A tyrosine on an exposed strand marks the binding site on this target, a PqqD family chaperone of lasso peptide biosynthesis from Actinomycetes. The binder is a 121-residue nanobody. All structures and binding effects here are evaluated by computer, not measured.

Target sequence: MIVRLRSTVTIADTEDGVVLLDRRTGRYFQLNVTGSQILRTLLDGSTIDAAVTALTASHGIGQDRARADVGKLIDRLSRARLVAVS

Starting binder: QVQLVESGGGSVQAGGSLRLSCAASGYTYKIHAMAWFRQAPGKGDERVAVIFLSAGLINYADSVKGRFTISQDNAKNTVYLQMNSLKPEDTALYYCASPGRGDFEIKFNNWGQGTQVTVSS

Numbering runs sequentially along each chain, with no antibody scheme. The binder's CDR3 loop lies along the target strand at Y28, F29 and Q30, while CDR2 meets V19, L21 and Y28. Each step edits the incumbent, the best design so far, and is compared with it. Edited positions always belong to the binder.

## Step 1: positions 54 and 101

Is the variant with S to N at position 54 and R to K at position 101 predicted to bind more strongly?

Result: Yes, it appears to, and becomes the incumbent. In CDR2, S54 grazes the target's T14 and E15, and N54 only E15. Neither side chain at 101, in CDR3, holds a lasting contact. Nearby, the binder's R47 gains the target's Y28, and its L57 trades L21 for A12. These shifts do not clearly explain the gain.

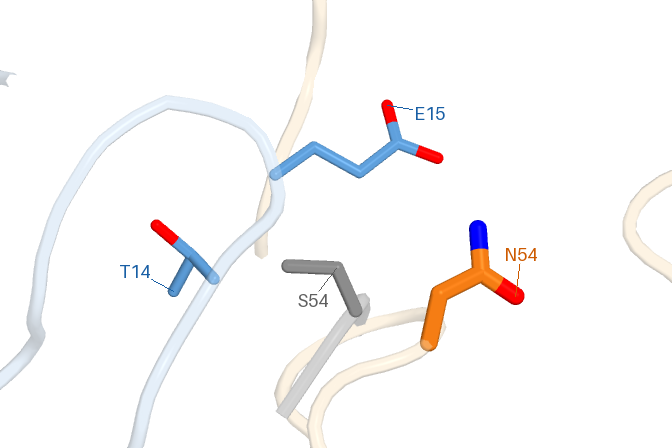
S to N at position 54, with the old side chain gray, the new one orange and the target's T14 and E15 blue. Only one of the repeated predictions is pictured each time, with dashes for its possible hydrogen bonds; the text follows the consensus of the predictions, so the two can differ.

## Step 2: positions 30, 54 and 103

Does predicted binding rise after K to S at position 30, N to S at position 54 and D to E at position 103?

Result: No, it falls. In CDR1, K30 forms a salt bridge with the target's E15, whereas serine merely brushes D16. Position 54 stays peripheral, and 103 in CDR3 keeps its backbone hydrogen bond to the target's Q30. The lost charge pair may contribute, but this step also reverses an earlier edit.

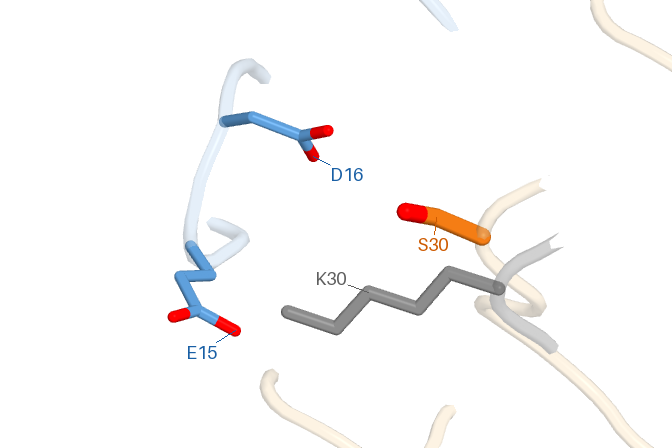
K to S at position 30, with the target's E15 and D16.

## Step 3: positions 32 and 103

Would the binder be expected to bind better or worse after H to L at position 32 and D to E at position 103?

Result: Better, and both edits carry forward. In CDR1, H32 touches and hydrogen-bonds to the target's D16, while leucine rests against Q30 instead. Position 103 bonds as before. Nonpolar contact with the strand may suit this spot, though the edits are not separated.

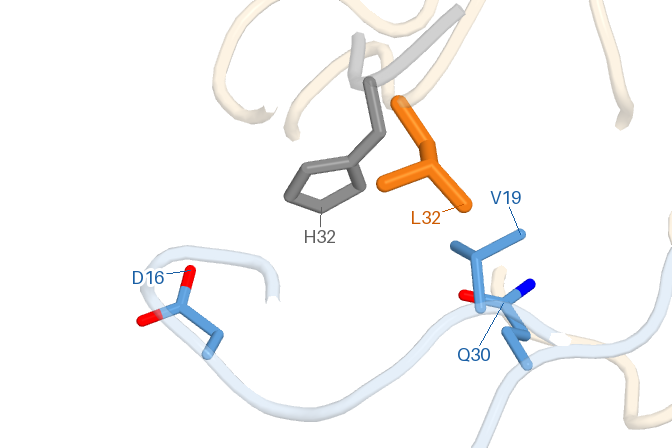
H to L at position 32, with the target's D16, V19 and Q30.

## Step 4: positions 52 and 105

Is the variant with F to L at position 52 and E to F at position 105 predicted to bind worse?

Result: Yes, far worse, and it cannot be placed reliably on the target. In the incumbent, F52 of CDR2 covers the target's V19 and Y28, while E105 of CDR3 pairs with R27 and lies against F29. Phenylalanine cannot form that salt bridge, but either edit could be responsible.

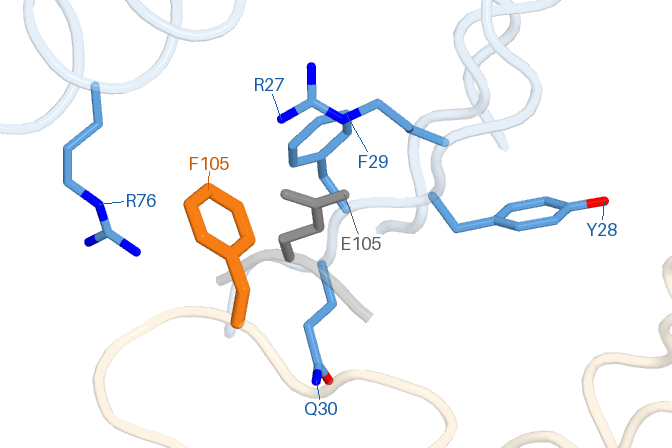
E to F at position 105, with the variant laid onto the earlier design's pose beside the target's R27, Y28 and F29.

## Step 5: positions 100 and 106

Do G to L at position 100 and I to V at position 106 give better predicted affinity?

Result: No, about equal affinity, so the incumbent stays. Both positions are in CDR3, and 100 makes no lasting contact either way. Valine, one carbon smaller than isoleucine, preserves the backbone hydrogen bond with the target's Y28 and the packing against Y28, F29 and Q30.

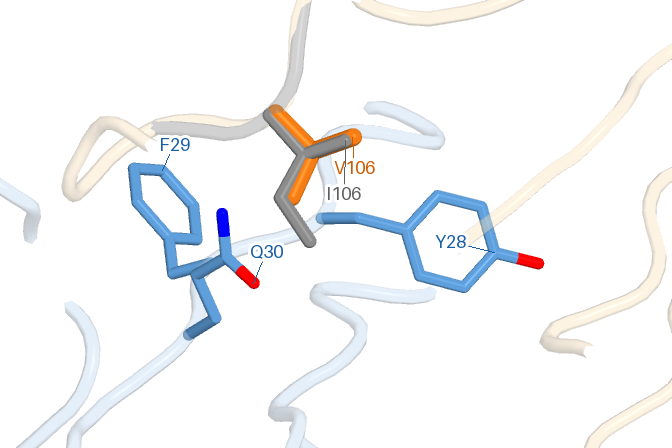
I to V at position 106, with the target's Y28, F29 and Q30.

## Step 6: positions 52 and 102

Is the variant with F to W at position 52 and G to P at position 102 predicted to bind more strongly?

Result: No, it appears to bind more weakly. Tryptophan keeps the target's V19 but exchanges Y28 for T14, and the binder's L32 loses Q30. In CDR3, proline grazes Q30 as glycine does. The larger ring may fit poorly, or proline may constrain the loop.

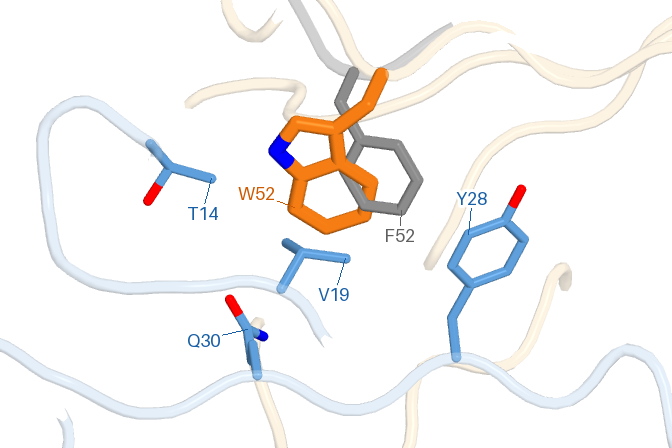
F to W at position 52, with the target's T14, V19 and Y28.

## Step 7: positions 57 and 102

Does computed binding rise after L to S at position 57 and G to P at position 102?

Result: No, it falls. L57 in CDR2 leans on the target's V19, a nonpolar contact that small, polar serine gives up. Proline again only skims Q30. Since it appears in both this step and the previous one, it remains a suspect too.

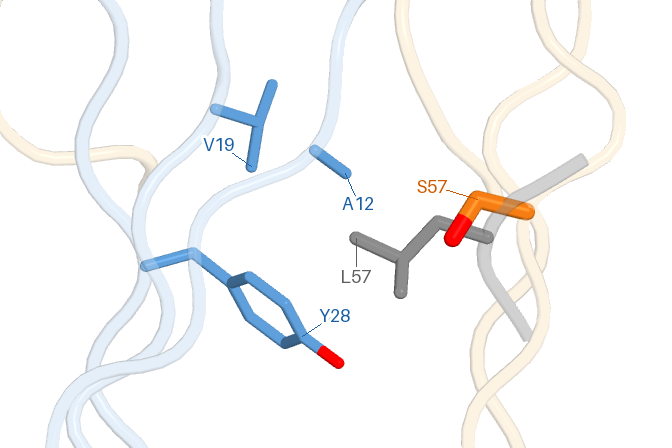
L to S at position 57, with the target's A12, V19 and Y28.

## Step 8: positions 32 and 106

Would predicted binding be better or worse after L to T at position 32 and I to Y at position 106?

Result: Far worse, apparently. Threonine retains only a slight touch on the target's Q30. Tyrosine keeps the strand contacts, reaches V19 and adds a hydrogen bond to Q30, and the binder's N59 and E105 gain packing too. More contacts need not mean a better fit: the ring may crowd the strand, or leucine may be missed.

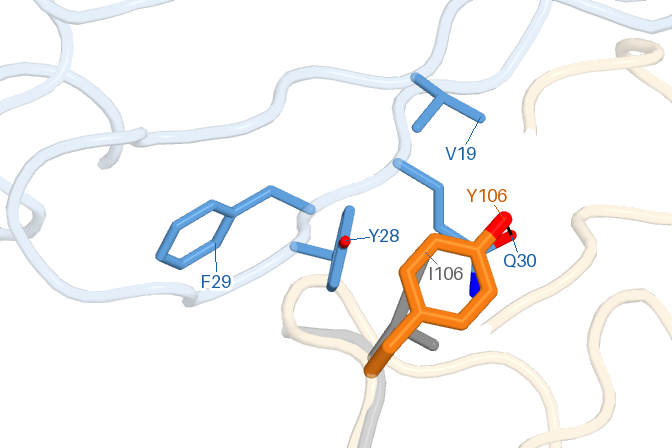
I to Y at position 106, with the target's V19, Y28, F29 and Q30.

## Step 9: positions 34 and 106

Is the variant with M to I at position 34 and I to V at position 106 expected to bind worse?

Result: No, better, and it becomes the incumbent. Position 34 in CDR1 has no stable target contact before or after, and valine preserves the strand contacts at 106. Step 5 also had this valine and came out level, hinting at an indirect benefit from I34, although the contacts offer no explanation.

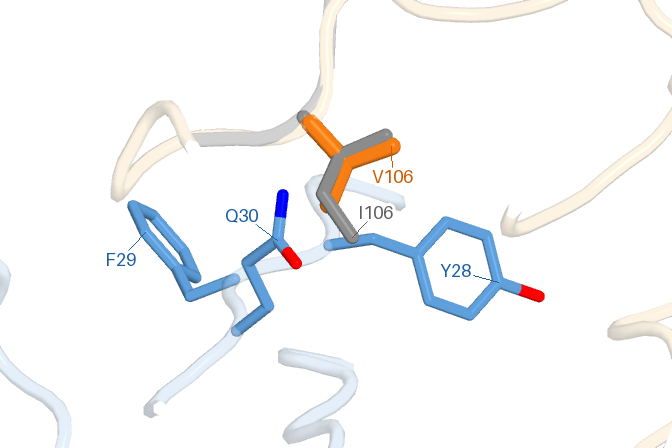
I to V at position 106, with the target's Y28, F29 and Q30.

## Step 10: positions 30 and 32

Do K to I at position 30 and L to S at position 32 improve predicted affinity?

Result: No, affinity is poorer. K30 now bridges to the target's E15 and D16, and uncharged isoleucine engages neither. Serine replaces leucine's packing against Q30 with a hydrogen bond. As in step 8, a small polar residue at 32 accompanies a loss, but never as the only edit.

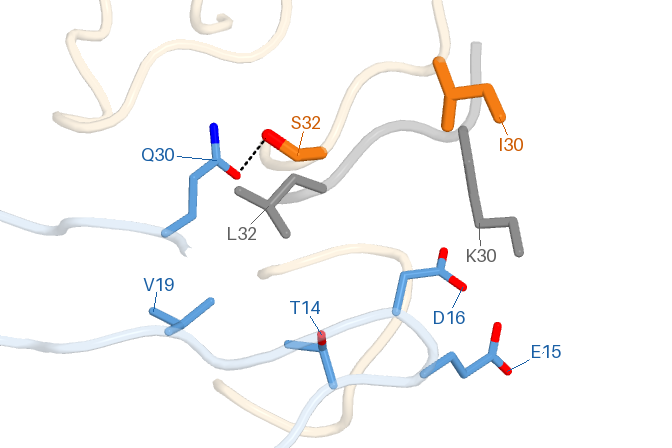
K to I at position 30 and L to S at position 32, with the target's E15, D16 and Q30.

## Step 11: positions 57 and 104

Is the variant with L to V at position 57 and F to E at position 104 predicted to bind more strongly?

Result: No, it appears to bind far more weakly. F104 in CDR3 nestles among the target's F29, L31 and helix residues R76, L77 and A80. Glutamate keeps the backbone bond with Q30 and pairs with R76, but of the packing only L31 remains. A charge probably suits this largely nonpolar pocket poorly. Valine at 57 also gives up leucine's packing against A12 and V19.

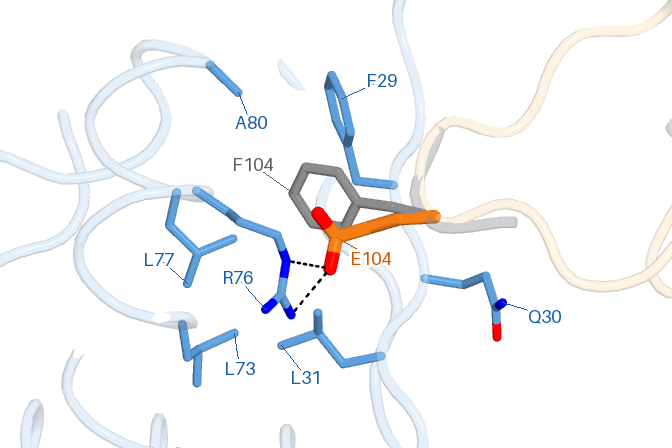
F to E at position 104, with the target's F29, L31, R76, L77 and A80.

## Step 12: positions 30 and 50

Does predicted binding rise after K to H at position 30 and V to A at position 50?

Result: No, it stays flat, and neither edit is kept. Histidine loses the salt bridges and only brushes the target's E15. In CDR2, alanine still touches Y28 and adds a backbone hydrogen bond to it, as does the binder's L57. Other packing comes and goes. Either the K30 bridges are dispensable or these changes offset their loss.

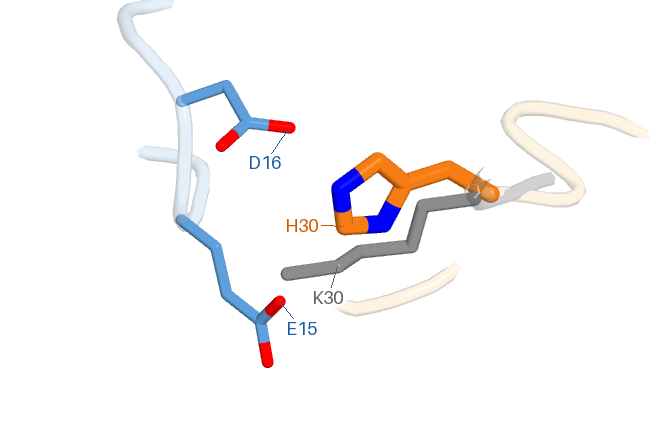
K to H at position 30, with the target's E15 and D16.

## Step 13: positions 50 and 52

Would modelled binding be better or worse after V to I at position 50 and F to L at position 52?

Result: Far worse, apparently. Both positions still touch the target's Y28, and 52 keeps V19, although the binder's R47 loses Y28 and its A55 loses T14. The contacts hardly account for so large a drop. Leucine at 52 also features in step 4, so its shape may be unsuitable.

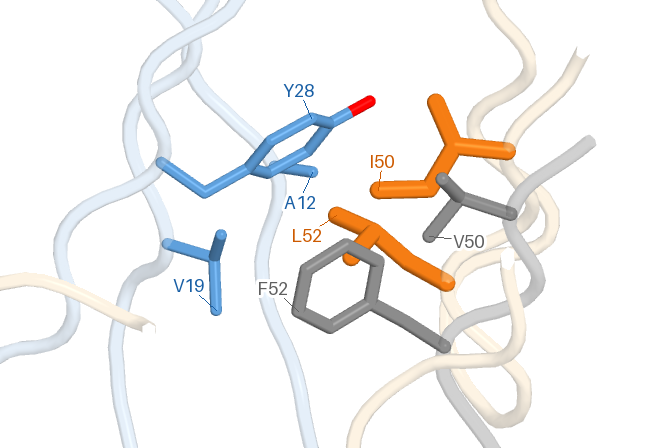
V to I at position 50 and F to L at position 52, with the target's A12, V19 and Y28.

## Step 14: positions 52, 99 and 103

Is the variant with F to V at position 52, P to A at position 99 and E to G at position 103 predicted to bind worse?

Result: No, better, and all three edits carry forward. Valine retains the target's V19 and Y28, while the binder's L32 gains V19 and its L57 and N59 gain L21. Position 99 in CDR3 stays out of steady contact, glycine drops the hydrogen bond to Q30, and the binder's K30 loses its salt bridges. A compact valine may let its neighbors settle closer, but the CDR3 edits could matter as much.

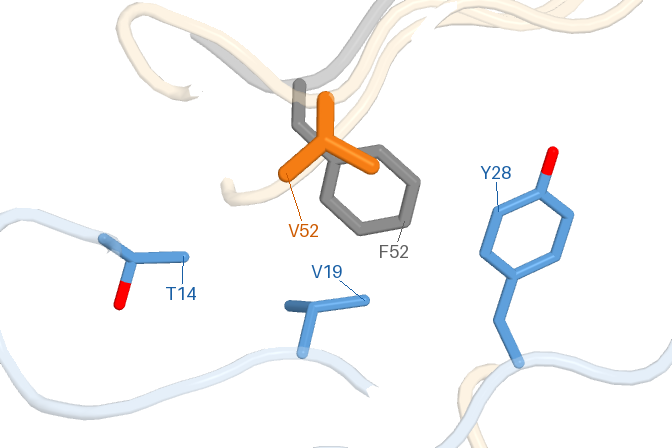
F to V at position 52, with the target's T14, V19 and Y28.

## Step 15: positions 50 and 105

Do V to M at position 50 and E to S at position 105 give better predicted affinity?

Result: No, poorer affinity. Methionine still meets the target's Y28, but serine gives up the R27 salt bridge and the packing against F29. New contacts from the binder's N59 and F104 do not rescue it. Together with step 4, this suggests that glutamate is useful here, though a larger residue at 50 may also cost something.

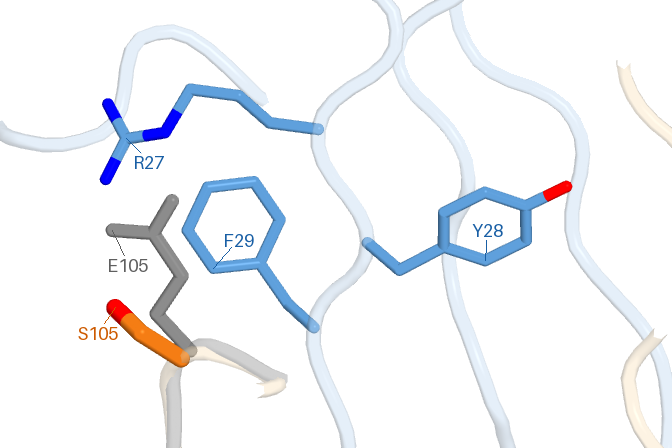
E to S at position 105, with the target's R27, Y28 and F29.

## Step 16: positions 103 and 104

Is the variant with G to S at position 103 and F to H at position 104 predicted to bind more strongly?

Result: No, it appears to bind more weakly. Serine restores a backbone hydrogen bond to the target's Q30. Histidine keeps its own backbone bond, along with F29 and R76, but loses L31, L77 and A80. The smaller, more polar ring probably leaves the pocket underfilled.

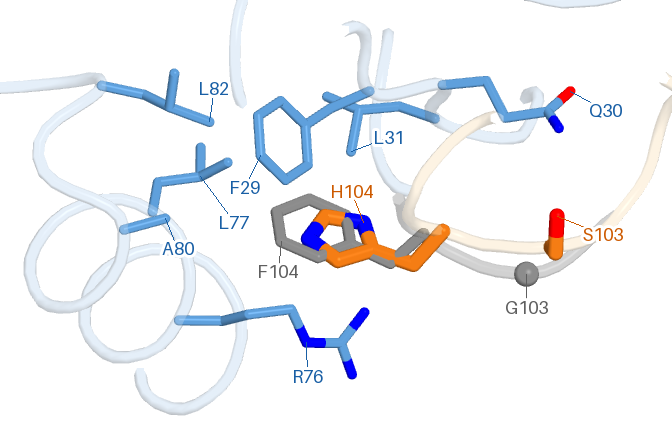
G to S at position 103 and F to H at position 104, with the target's Q30, L31, L77 and A80.

## Step 17: positions 101 and 103

Does computed binding rise after K to R at position 101 and G to E at position 103?

Result: No, it stays flat, and the incumbent remains. K101 by now forms salt bridges with the target's E15 and D16, and arginine keeps the one with D16. Glutamate regains the backbone bond to Q30. Both positions seem tolerant, unless the effects cancel.

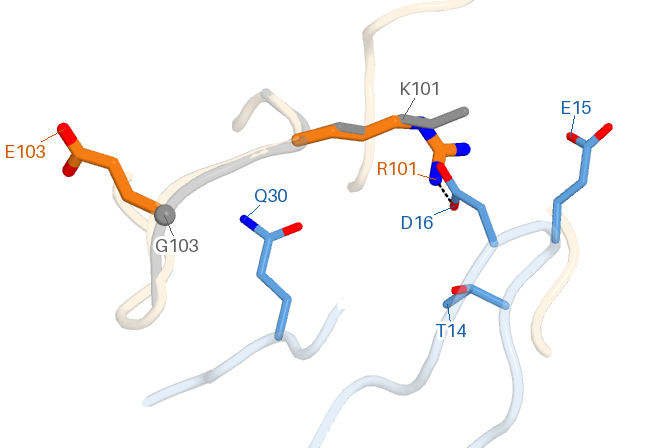
K to R at position 101 and G to E at position 103, with the target's E15, D16 and Q30.

## Step 18: positions 103, 104 and 106

Would predicted binding be better or worse after G to D at position 103, F to L at position 104 and V to I at position 106?

Result: Worse, apparently. Aspartate's backbone bonds to the target's Q30, and isoleucine adds V19. Leucine, like histidine, holds F29 and R76 but loses L31, L77 and A80. Nonpolar character alone seems insufficient at 104, although the other edits may contribute.

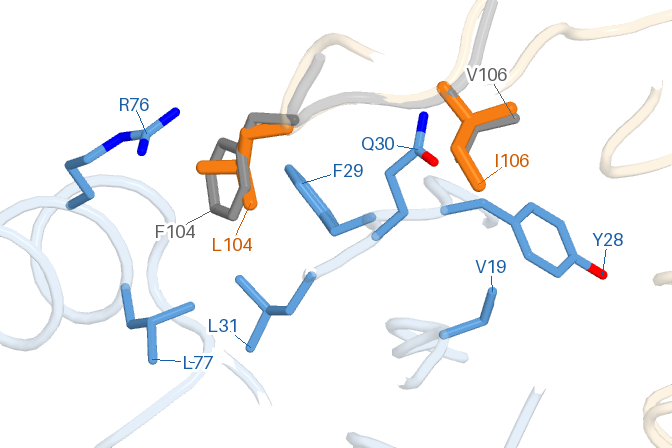
F to L at position 104 and V to I at position 106, with the target's V19, F29, L31 and L77.

## What the target wants

The best design comes from step 14. It is predicted to bind far better than the start, with a confidently modelled interface, and differs by carrying L32, I34, V52, N54, A99, K101, G103 and V106.

Final binder: QVQLVESGGGSVQAGGSLRLSCAASGYTYKILAIAWFRQAPGKGDERVAVIVLNAGLINYADSVKGRFTISQDNAKNTVYLQMNSLKPEDTALYYCASAGKGGFEVKFNNWGQGTQVTVSS

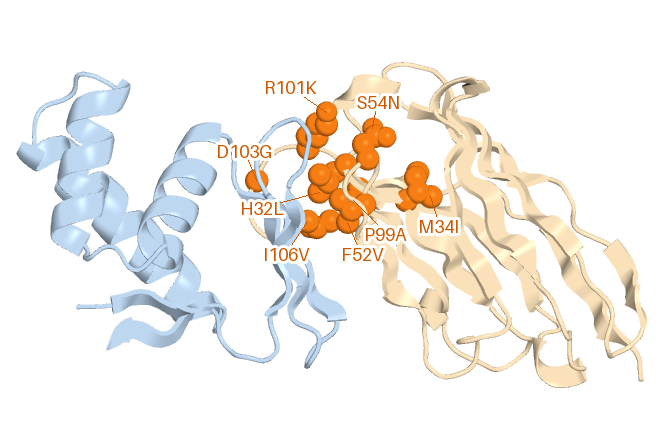
The final complex, with the target pale blue, the binder pale orange and side chains that differ from the start as orange spheres.

The predictions favor a CDR3 whose backbone pairs with the target's strand at Y28 and Q30. On that loop they favor phenylalanine at 104 to fill the pocket between strand and helix, glutamate at 105 facing the target's R27, and valine or isoleucine at 106. Position 103 accepts glycine or an acidic residue.

Over the target's V19, L21, Y28 and Q30, they favor modest nonpolar side chains: the binder's L32, V50, V52 and L57. The binder's N59 and framework R47 border this patch, the latter bonding to the backbone of the target's G26. A positive residue, finally K101, complements the target's acidic E15 and D16.

The predictions disfavor replacing F104 or E105, leucine or tryptophan at 52, proline at 102, tyrosine at 106, larger residues at 50, and smaller ones at 32 or 57. Because every step combines edits, these preferences remain inferences, best supported where they recur, as with phenylalanine at 104.